# Fitting a minibinder to an archaeal DUF6036 protein

The chemical problem at this site is that greasy side chains lie beside a loop with exposed backbone polar groups, with charged residues on either flank. A binder has to cover the hydrocarbon without stranding the polar atoms. The target is a DUF6036 domain-containing protein from Archaea, possibly just one domain of it, and the binder has 63 residues. All structures and outcomes here come from comparing computed complexes, and none is measured.

Target sequence: MRTMEEILKDVCSYLNSKGIDYVLIGGIAVIAYGNPRTTVDIDIIIQLEKEDIKEFAEFLKSEGFFSDPHDLKKALDEKSHFTAEMKDTLFRIDLKGVYSKNDRRTMNNRKKIEFEGIPMFIASPEDTIAHKLLYGSEQDINDAEGIYIRQLKRLNISYLKKICKEMNVEEDLDKMQKKLNDVLNEMGEDT

Starting binder: MTALEKLDIEINFSWFFAQQRGNLDPETAKKLNKLMVRNDRADTDGKAKVLEEMKEVIDAFFQ

Modelled complex:
């Protein structure tokens, strides 16, 4: 049975070898910067050119995903999400193109890391926090808080405030910061 | 990206993959959570030491 680790490494190795620009977002970025938690999704923003669509869809098939090149092309043309599901597992690859200013910013500010010798490109912690505040579910807020606390000494706060303003989540950021300042002060008293 | 930041991220992925493979036992999970709290509160030298302890715990699980 394929593991999430094997799939993630294979996908990143493929995209790297083809020189295709991408950035891992969502749950994978939470794992990188925040509190580790279970996910079954690999979420990707990808700069996929027309001539690369068929070969990439066939690669996903070779990894065990249901992947129709016509559906992938249609999703990119319509600026929507494409989801490839793996048979007999819960694993999914969810991808979109670079459709918006926010997608381009996330791509441009991606961080290169290396895991077991394989380059991986992951959204910045700041962009990840901002997107989690935008989606705003209970889990998204918990993810954003975890990243904020764990990365606090390394976060570019000015950049985070700027992008949250551009995404109209500045009030959500302010609320989170006030809540976490209270929590950090209380935790200091216990030590 | 500093070497310490790289190690932190590598440990987070290793922890995640350990959870995916074997459902970490409660004692190991508790130990890793305590180490994470120490890591968050530590200065630079302390973080390096805590991260190496976390790596040892995770490596032992994969054996």
């Amino acid at each position: 049975m394929r593991t999430m680790e094997e799939i993630l490494k294979d996908v990143c190795s493929y995209l790297n070898s083809k020189g295709i620009d991408y950035v891992l977002i969502g749950g994978i970025a939470v794992i990188a910067y925040g509190n580790p938690r279970t996910t079954v999704d690999i979420d990707i923003i990808i700069q996929l050119e027309k001539e690369d669509i068929k070969e990439f869809a066939e690669f996903l098939k070779s990894e065990g995903f249901f992947s129709d090149p016509h559906d992938l092309k249609k999703a990119l043309d319509e600026k929507s999400h494409f989801t490839a599901e793996m048979k007999d597992t819960l694993f999914r690859i969810d991808l979109k193109g670079v459709y918006s200013k926010n997608d381009r910013r996330t791509m441009n500010n991606r961080k290169k890391i290396e895991f077991e010798g394989i380059p991986m490109f992951i959204a910045s912690p700041e962009d990840t926090i901002a997107h989690k505040l935008l989606y705003g579910s209970e889990q998204d807020i918990n993810d954003a808080e975890g990243i904020y606390i764990r990365q606090l000494k390394r976060l570019n706060i000015s950049y985070l405030k700027k992008i949250c303003k551009e995404m109209n989540v500045e009030e959500d950021l302010d609320k989170m910061q006030k809540k976490l300042n209270d929590v950090l002060n209380e935790m200091g008293e216990d030590t | 990206m500093t070497a310490l930041e790289k190690l932190d991220i590598e440990i987070n992925f290793s922890w995640f993959f350990a959870q995916q493979r074997g459902n970490l036992d409660p004692e190991t999970a508790k130990k890793l959570n305590k180490l994470m709290v120490r890591n968050d509160r530590a200065d630079t030298d302390g973080k390096a030491k805590v991260l190496e302890e976390m790596k040892e715990v995770i490596d032992a699980f994969f054996q």

At the start, the binder's first helix lays Ile9 and Phe13 on the target's hydrophobic patch, and Phe16 and Gln20 against the target loop around Thr38. Binder Asp8 and Asp40 pair with target Arg150. Each mutant is made from the running best, initially this design.

## Lys6 to Tyr

Set against the running best, the Lys6 to Tyr mutant is predicted to bind more weakly. Binder Lys6 has no steady contact with the target, yet with tyrosine there the complex cannot be modelled confidently. The contacts do not explain the loss, and lysine stays.

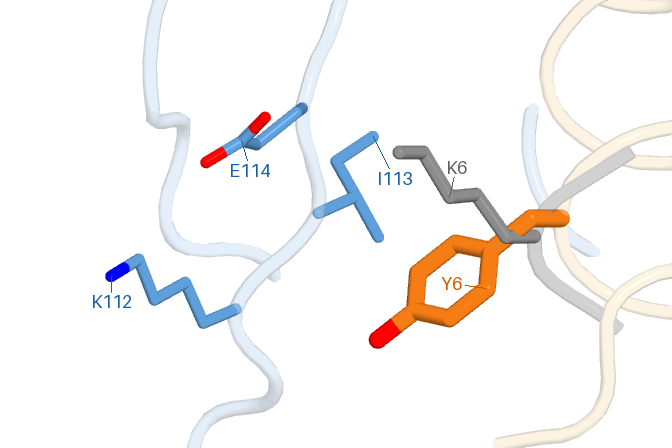
Binder Lys6 to Tyr near target Lys112, Ile113 and Glu114, with the old side chain gray, the new one orange and target residues blue. Each close-up shows one of several predicted models, with close polar atoms joined by dashes; the description keeps to bonds found in a majority of the models.

## Arg21 to Lys

For Arg21 to Lys, predicted affinity is similar to that of the running best. Both side chains form a salt bridge from the first helix to target Glu5, which suggests that either long, positive residue will serve. With nothing gained, arginine stays.

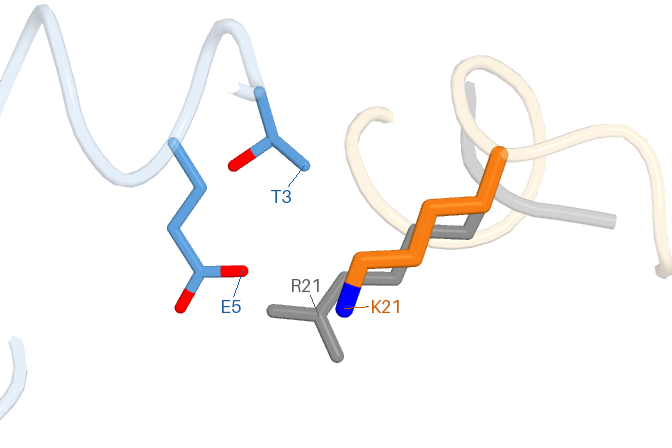
Binder Arg21 to Lys beside target Thr3 and Glu5.

## Glu10 to Gln, Phe13 to Ala, Asp40 to Glu

Compared with the running best, the binder carrying these three changes shows a predicted loss of affinity, and its placement is uncertain. Binder Phe13 normally nestles among target Ile28, Ile31, Ala32, Ile113, Phe115, Met120 and Ile122, a space alanine could hardly fill. That makes it a plausible culprit, but Asp40 pairs with target Arg150 and Glu10 grazes target Glu114 and Phe115, so the blame cannot be assigned. None is kept.

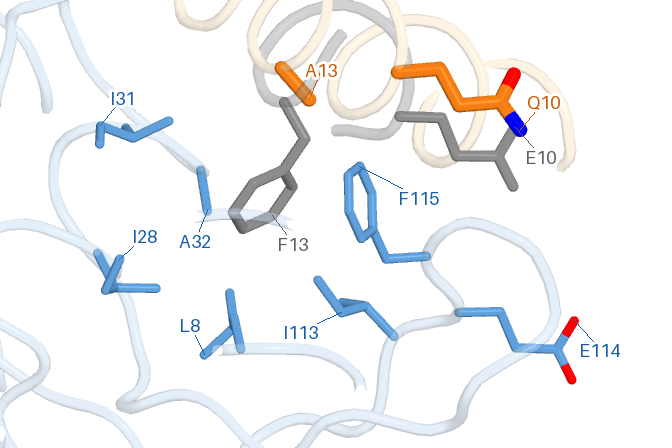
Binder Phe13 to Ala and Glu10 to Gln, with target Ile28, Ile31, Ala32, Ile113 and Phe115.

## Phe16 to Ser

The Phe16 to Ser mutant has better predicted binding than the running best. The phenylalanine rests on target Met4, Ile31 and Arg37 through Thr39. Serine keeps only the Ile31 packing, but adds a hydrogen bond to the backbone of target Arg37.

Nearby, binder Gln20 now packs on target Thr38, while binder Asn12 loses its bond to the target Ile31 backbone and settles against Ala32. Farther off, binder Arg41 gains a backbone hydrogen bond with target Lys153. My inference is that a small hydroxyl suits this polar loop better than a bulky ring. Ser16 is carried forward.

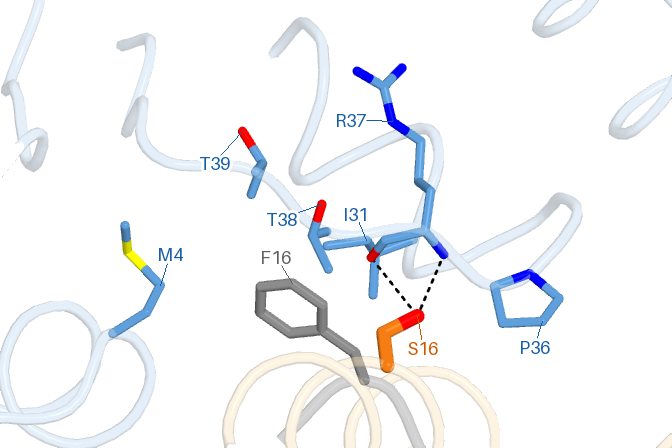
Binder Phe16 to Ser beside target Met4, Ile31 and the Pro36 to Thr39 loop.

## Glu5 to Phe

With binder Glu5 changed to Phe, predicted affinity is about level with the running best. Glutamate lies against target Arg154, and the ring reaches both Arg154 and Tyr33. However, binder Lys47 ends up near the like-charged Arg154, and binder Phe13 loses touch with target Met120. These effects may cancel, and Glu5 stays.

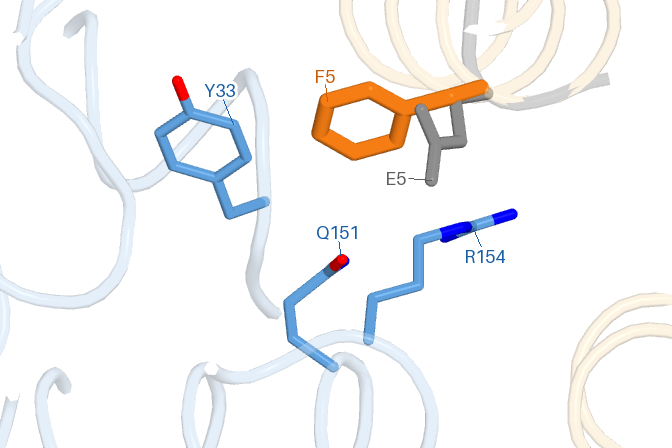
Binder Glu5 to Phe among target Tyr33, Gln151 and Arg154.

## Glu10 to Ile, Arg41 to Ile, Phe61 to Leu

Relative to the running best, this triple mutant shows a predicted gain in affinity. Binder Ile10 packs on target Phe115 as the glutamate does, but offers the ring hydrocarbon in place of a charge. In the second helix, Ile41 keeps the backbone bond with target Lys153 and adds packing on target Met187. Position 61, in the third helix, makes no steady contact either way.

Binder Ala42 loses its own backbone bond with Lys153, and the Phe13 contact with target Met120 drops out. Better hydrophobic matching could explain the net gain, though no change is isolated. All three go forward.

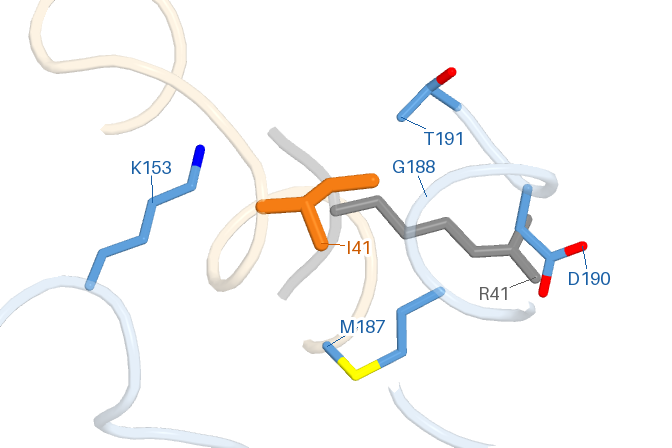
Binder Arg41 to Ile near target Lys153 and Met187.

## Asn39 to Ser

Weighed against the running best, the Asn39 to Ser mutant is predicted to bind more tightly. In the second helix, Asn39 only brushes target Arg150, and serine has no steady contact. Binder Ala42 does regain its backbone hydrogen bond with target Lys153, so the benefit may be indirect, through how the end of this helix sits. Ser39 is kept.

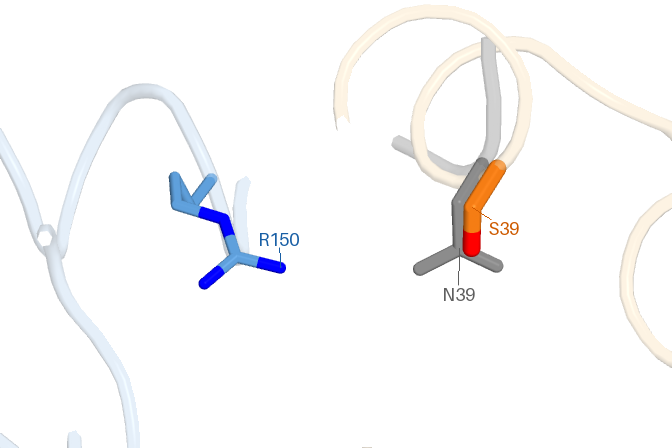
Binder Asn39 to Ser near target Arg150.

## Gln20 to Tyr, Arg21 to Met, Ala42 to Glu

For this combination, predicted affinity is far lower than that of the running best, and no reliable arrangement of the complex emerges. All three original residues make polar contacts: binder Gln20 with the target Thr39 backbone, Arg21 with target Glu5, and Ala42 with target Lys153. Methionine cannot form a salt bridge, but the separate effects are unknown. The set is dropped.

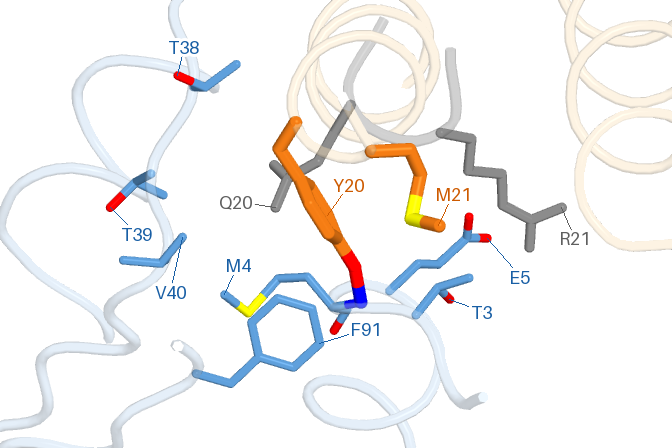
Binder Gln20 to Tyr and Arg21 to Met, with target Met4, Glu5, Thr38 and Thr39.

## Gln20 to Ile

In comparison with the running best, the binder carrying Gln20 to Ile shows a large predicted loss of affinity. Isoleucine still packs on target Thr38, but the hydrogen bond to the Thr39 backbone is gone. Binder Phe17 gains contact with target Leu8, while the salt bridge from binder Asp8 to target Arg150, Asn12's packing on target Ala32 and Ile41's bond with target Lys153 all disappear. Glutamine's slim, amide-tipped side chain seems to help seat the whole binder, and it stays.

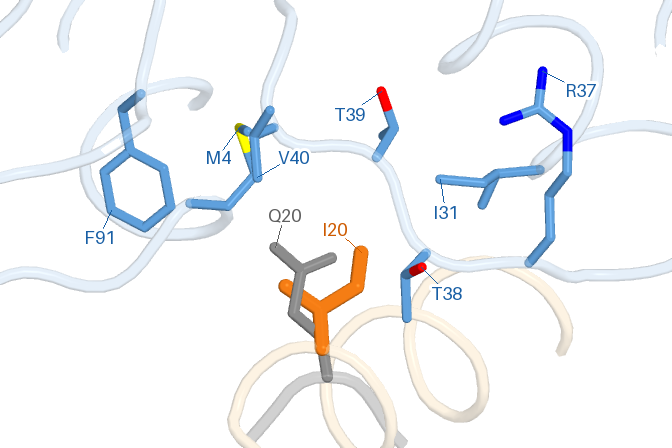
Binder Gln20 to Ile beside target Met4, Thr38, Thr39 and Val40.

## Ser16 to Val, Gln19 to Gly, Gln20 to Tyr

This mutant's predicted binding is far inferior to that of the running best. Binder Val16 packs on target Ile31 and Pro36 through Thr38, but lacks serine's bond to the Arg37 backbone. Gly19 gives up a light touch on that loop, and glycine generally destabilizes helices. Tyr20 retains the Thr38 packing and Thr39 backbone bond and also reaches target Met4.

So neither extra packing nor a bond to Thr39 is enough here, although the changes cannot be separated. All are discarded.

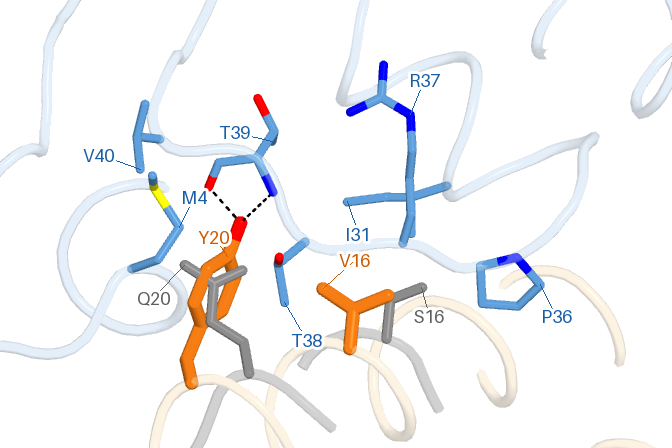
Binder Gln20 to Tyr and Ser16 to Val, with target Met4, Ile31 and the Pro36 to Val40 stretch.

## Lys6 to Tyr, Gln20 to Phe, Asp40 to Glu

With these three changes, predicted affinity falls far below the running best, and the binder has no dependable placement. Binder Lys6 only skims target Lys112 and Ile113, but Tyr6 has already fared poorly alone. Phenylalanine lacks Gln20's amide for bonding to target Thr39, and Glu40 lengthens a partner of target Arg150. Any of them could contribute, and none is kept.

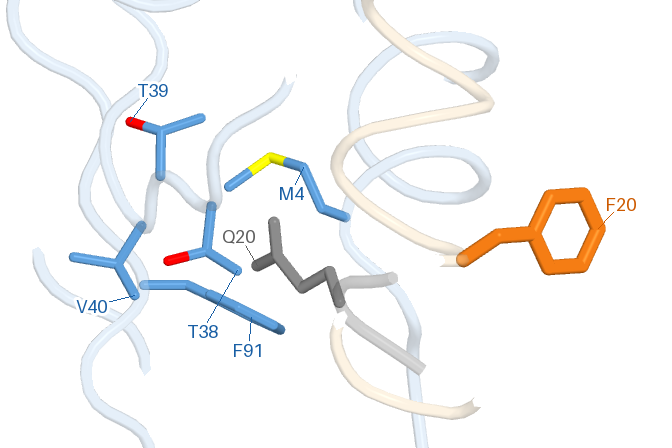
Binder Gln20 to Phe, laid onto the earlier design's pose, near target Met4, Thr38, Thr39 and Phe91.

## Asn23 to Leu

Compared with the running best, the binder carrying Asn23 to Leu shows a predicted gain in affinity. Position 23 lies in the loop after the first helix, and neither residue steadily touches the target. Binder Gln19 now packs on target Thr38, which hints at a local adjustment but does not fully explain the gain. Leu23 is carried forward.

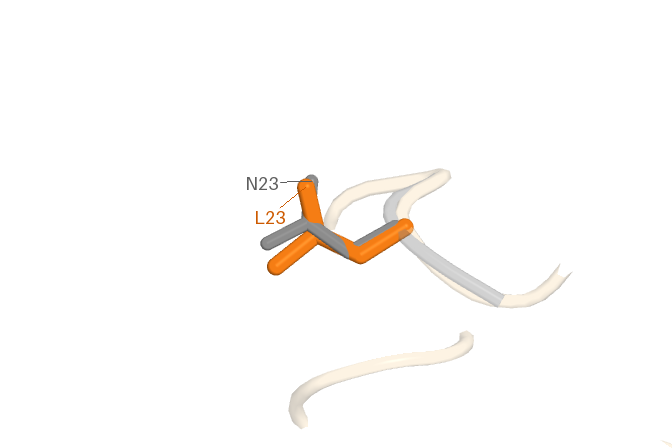
Binder Asn23 to Leu, with no target residue close enough to be drawn.

## Asp40 to Glu

Set against the running best, the Asp40 to Glu mutant is predicted to bind less well. Glutamate keeps the salt bridge with target Arg150 but loses aspartate's packing against it. Position 40 picks up a backbone bond with target Lys153, while binder Ile41 and Ala42 lose theirs. Binder Phe13 also regains target Met120. The extra methylene probably displaces the end of the second helix, so length appears to matter as well as charge. Asp40 stays.

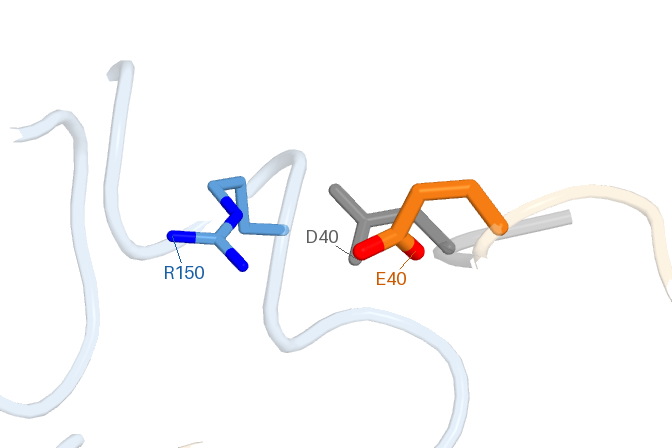
Binder Asp40 to Glu beside target Arg150.

## Asp8 to Ile, Arg21 to Leu, Asp43 to Glu

For this trio, predicted affinity is much lower than that of the running best. Binder Ile8 cannot replace the salt bridge to target Arg150, and Leu21 keeps the packing on target Thr3 but forfeits the bridge to target Glu5. Glu43 loses a faint contact with target Lys153, and the bonds from binder Ile41 and Ala42 to that residue go too.

Binder Asn12 gains bonds to the backbone of target Ile31 and Gly34, evidently without compensating. Removing charge pairs on both flanks is a likely cause, though not an isolated one. The changes are dropped.

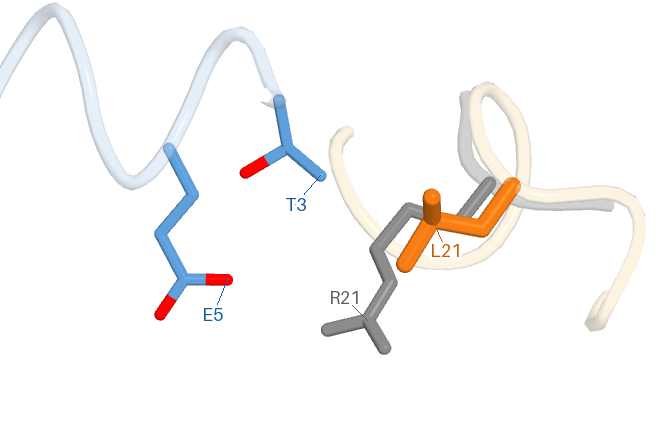
Binder Arg21 to Leu beside target Thr3 and Glu5.

## Ser16 to Asp

Relative to the running best, the binder carrying Ser16 to Asp shows a large predicted loss of affinity, and where it sits becomes unclear. Target Arg37 might look like a partner for an acid, but serine bonds to its backbone while packing on target Ile31. A carboxylate there would probably be partly buried, with no proton to donate. Ser16 stays.

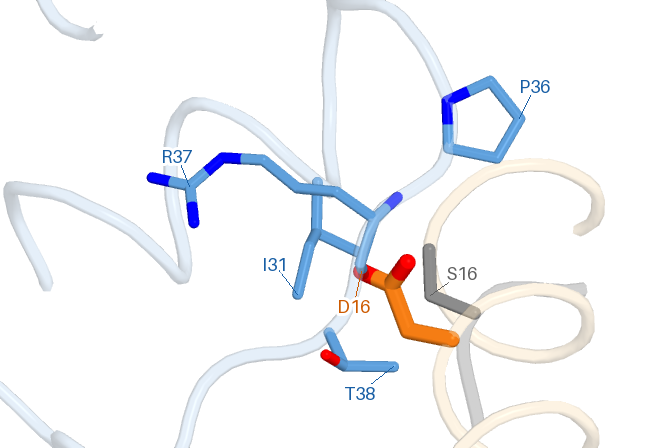
Binder Ser16 to Asp, laid onto the earlier design's pose, near target Ile31, Pro36, Arg37 and Thr38.

## Ile9 to Val

The Ile9 to Val mutant is indistinguishable from the running best in predicted binding. Though a carbon smaller, valine packs on the same target residues, Ala32, Tyr33 and Ile113. Binder Lys6 gains contact with Ile113, and binder Gln19 loses target Thr38. Either branched hydrophobic residue seems adequate, and Ile9 is retained.

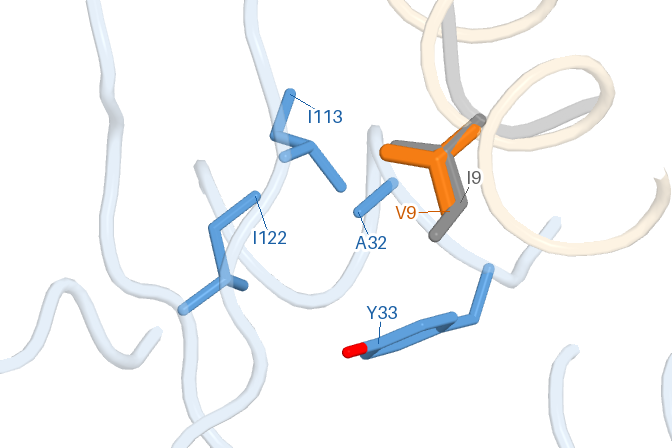
Binder Ile9 to Val against target Ala32, Tyr33, Ile113 and Ile122.

## Ser16 to Glu

For Ser16 to Glu, predicted affinity is far below the running best, with no trustworthy binding geometry. Extra reach does not rescue an acid here. As with aspartate, I suspect that charge and bulk are poorly accommodated where serine fits between target Ile31 and the Arg37 backbone. Serine remains.

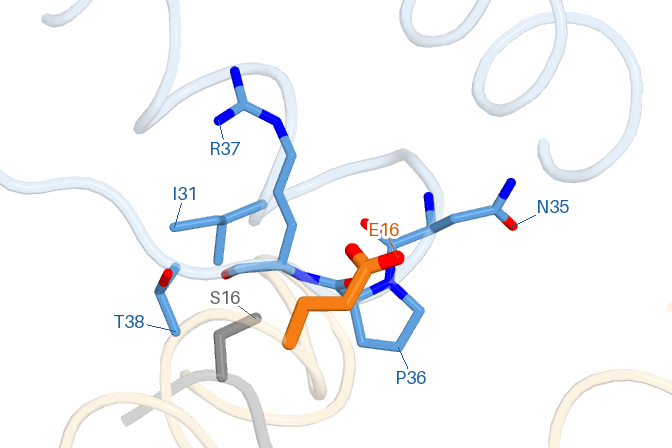
Binder Ser16 to Glu, laid onto the earlier design's pose, near target Ile31 and the Asn35 to Thr38 loop.

## Arg21 to Trp

In comparison with the running best, the binder carrying Arg21 to Trp shows a large predicted loss of affinity. Arginine packs on target Thr3 and pairs with target Glu5, whereas tryptophan holds no steady contact. The binder shifts position, and its Asn12 stops packing on target Ala32. Since lysine is tolerated, a flexible positive side chain probably helps anchor this end of the helix. Arg21 stays.

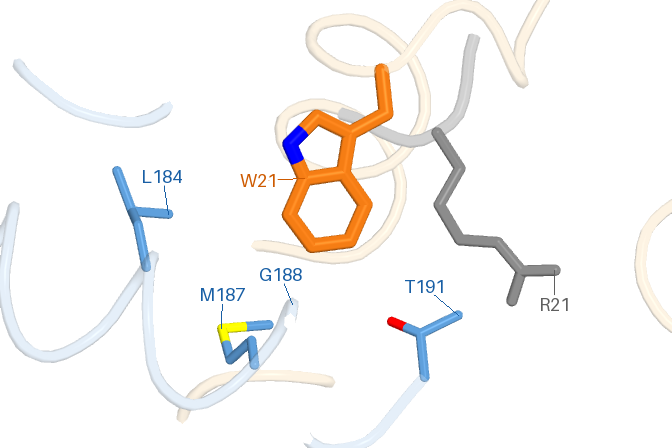
Binder Arg21 to Trp, with the old binder laid onto the new pose, near target Leu184, Met187, Gly188 and Thr191.

## What this target wants from a binder

The best design overall carries Glu10 to Ile, Phe16 to Ser, Asn23 to Leu, Asn39 to Ser, Arg41 to Ile and Phe61 to Leu. Its interface is modelled confidently, and its predicted binding is far better than the starting binder's.

Final binder: MTALEKLDIIINFSWSFAQQRGLLDPETAKKLNKLMVRSDIADTDGKAKVLEEMKEVIDALFQ

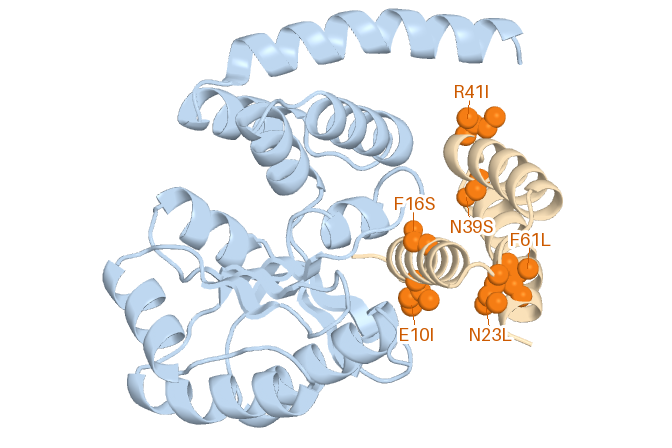
The whole final complex, with the target pale blue, the binder pale orange and side chains that differ from the start as orange spheres.

The predictions favor a first helix with a hydrophobic center. Binder Phe13 fills the patch around target Ile31, Ile113 and Phe115, with Ile or Val at position 9 and with Ile10 and Phe17 against Phe115. Polar residues address the target's backbone: Asn12 at Ala32, a small neutral serine at position 16 for Arg37, and glutamine at position 20 for Thr39.

On the flanks, the models favor Arg or Lys at binder position 21 for target Glu5, and the aspartates at 8 and 40 for target Arg150, though Asp8 is never changed alone. Binder positions 41 and 42 add backbone bonds with target Lys153. Leu23 and Ser39 help without steady contacts of their own.

The predictions argue against acids or a bulky ring at binder position 16, isoleucine at 20, tryptophan at 21, glutamate at 40 and tyrosine at 6. Aromatics at 20 also fare badly, though only in combinations. Overall, they favor hydrocarbon on the hydrophobic patch and well-sized polar or charged partners around it.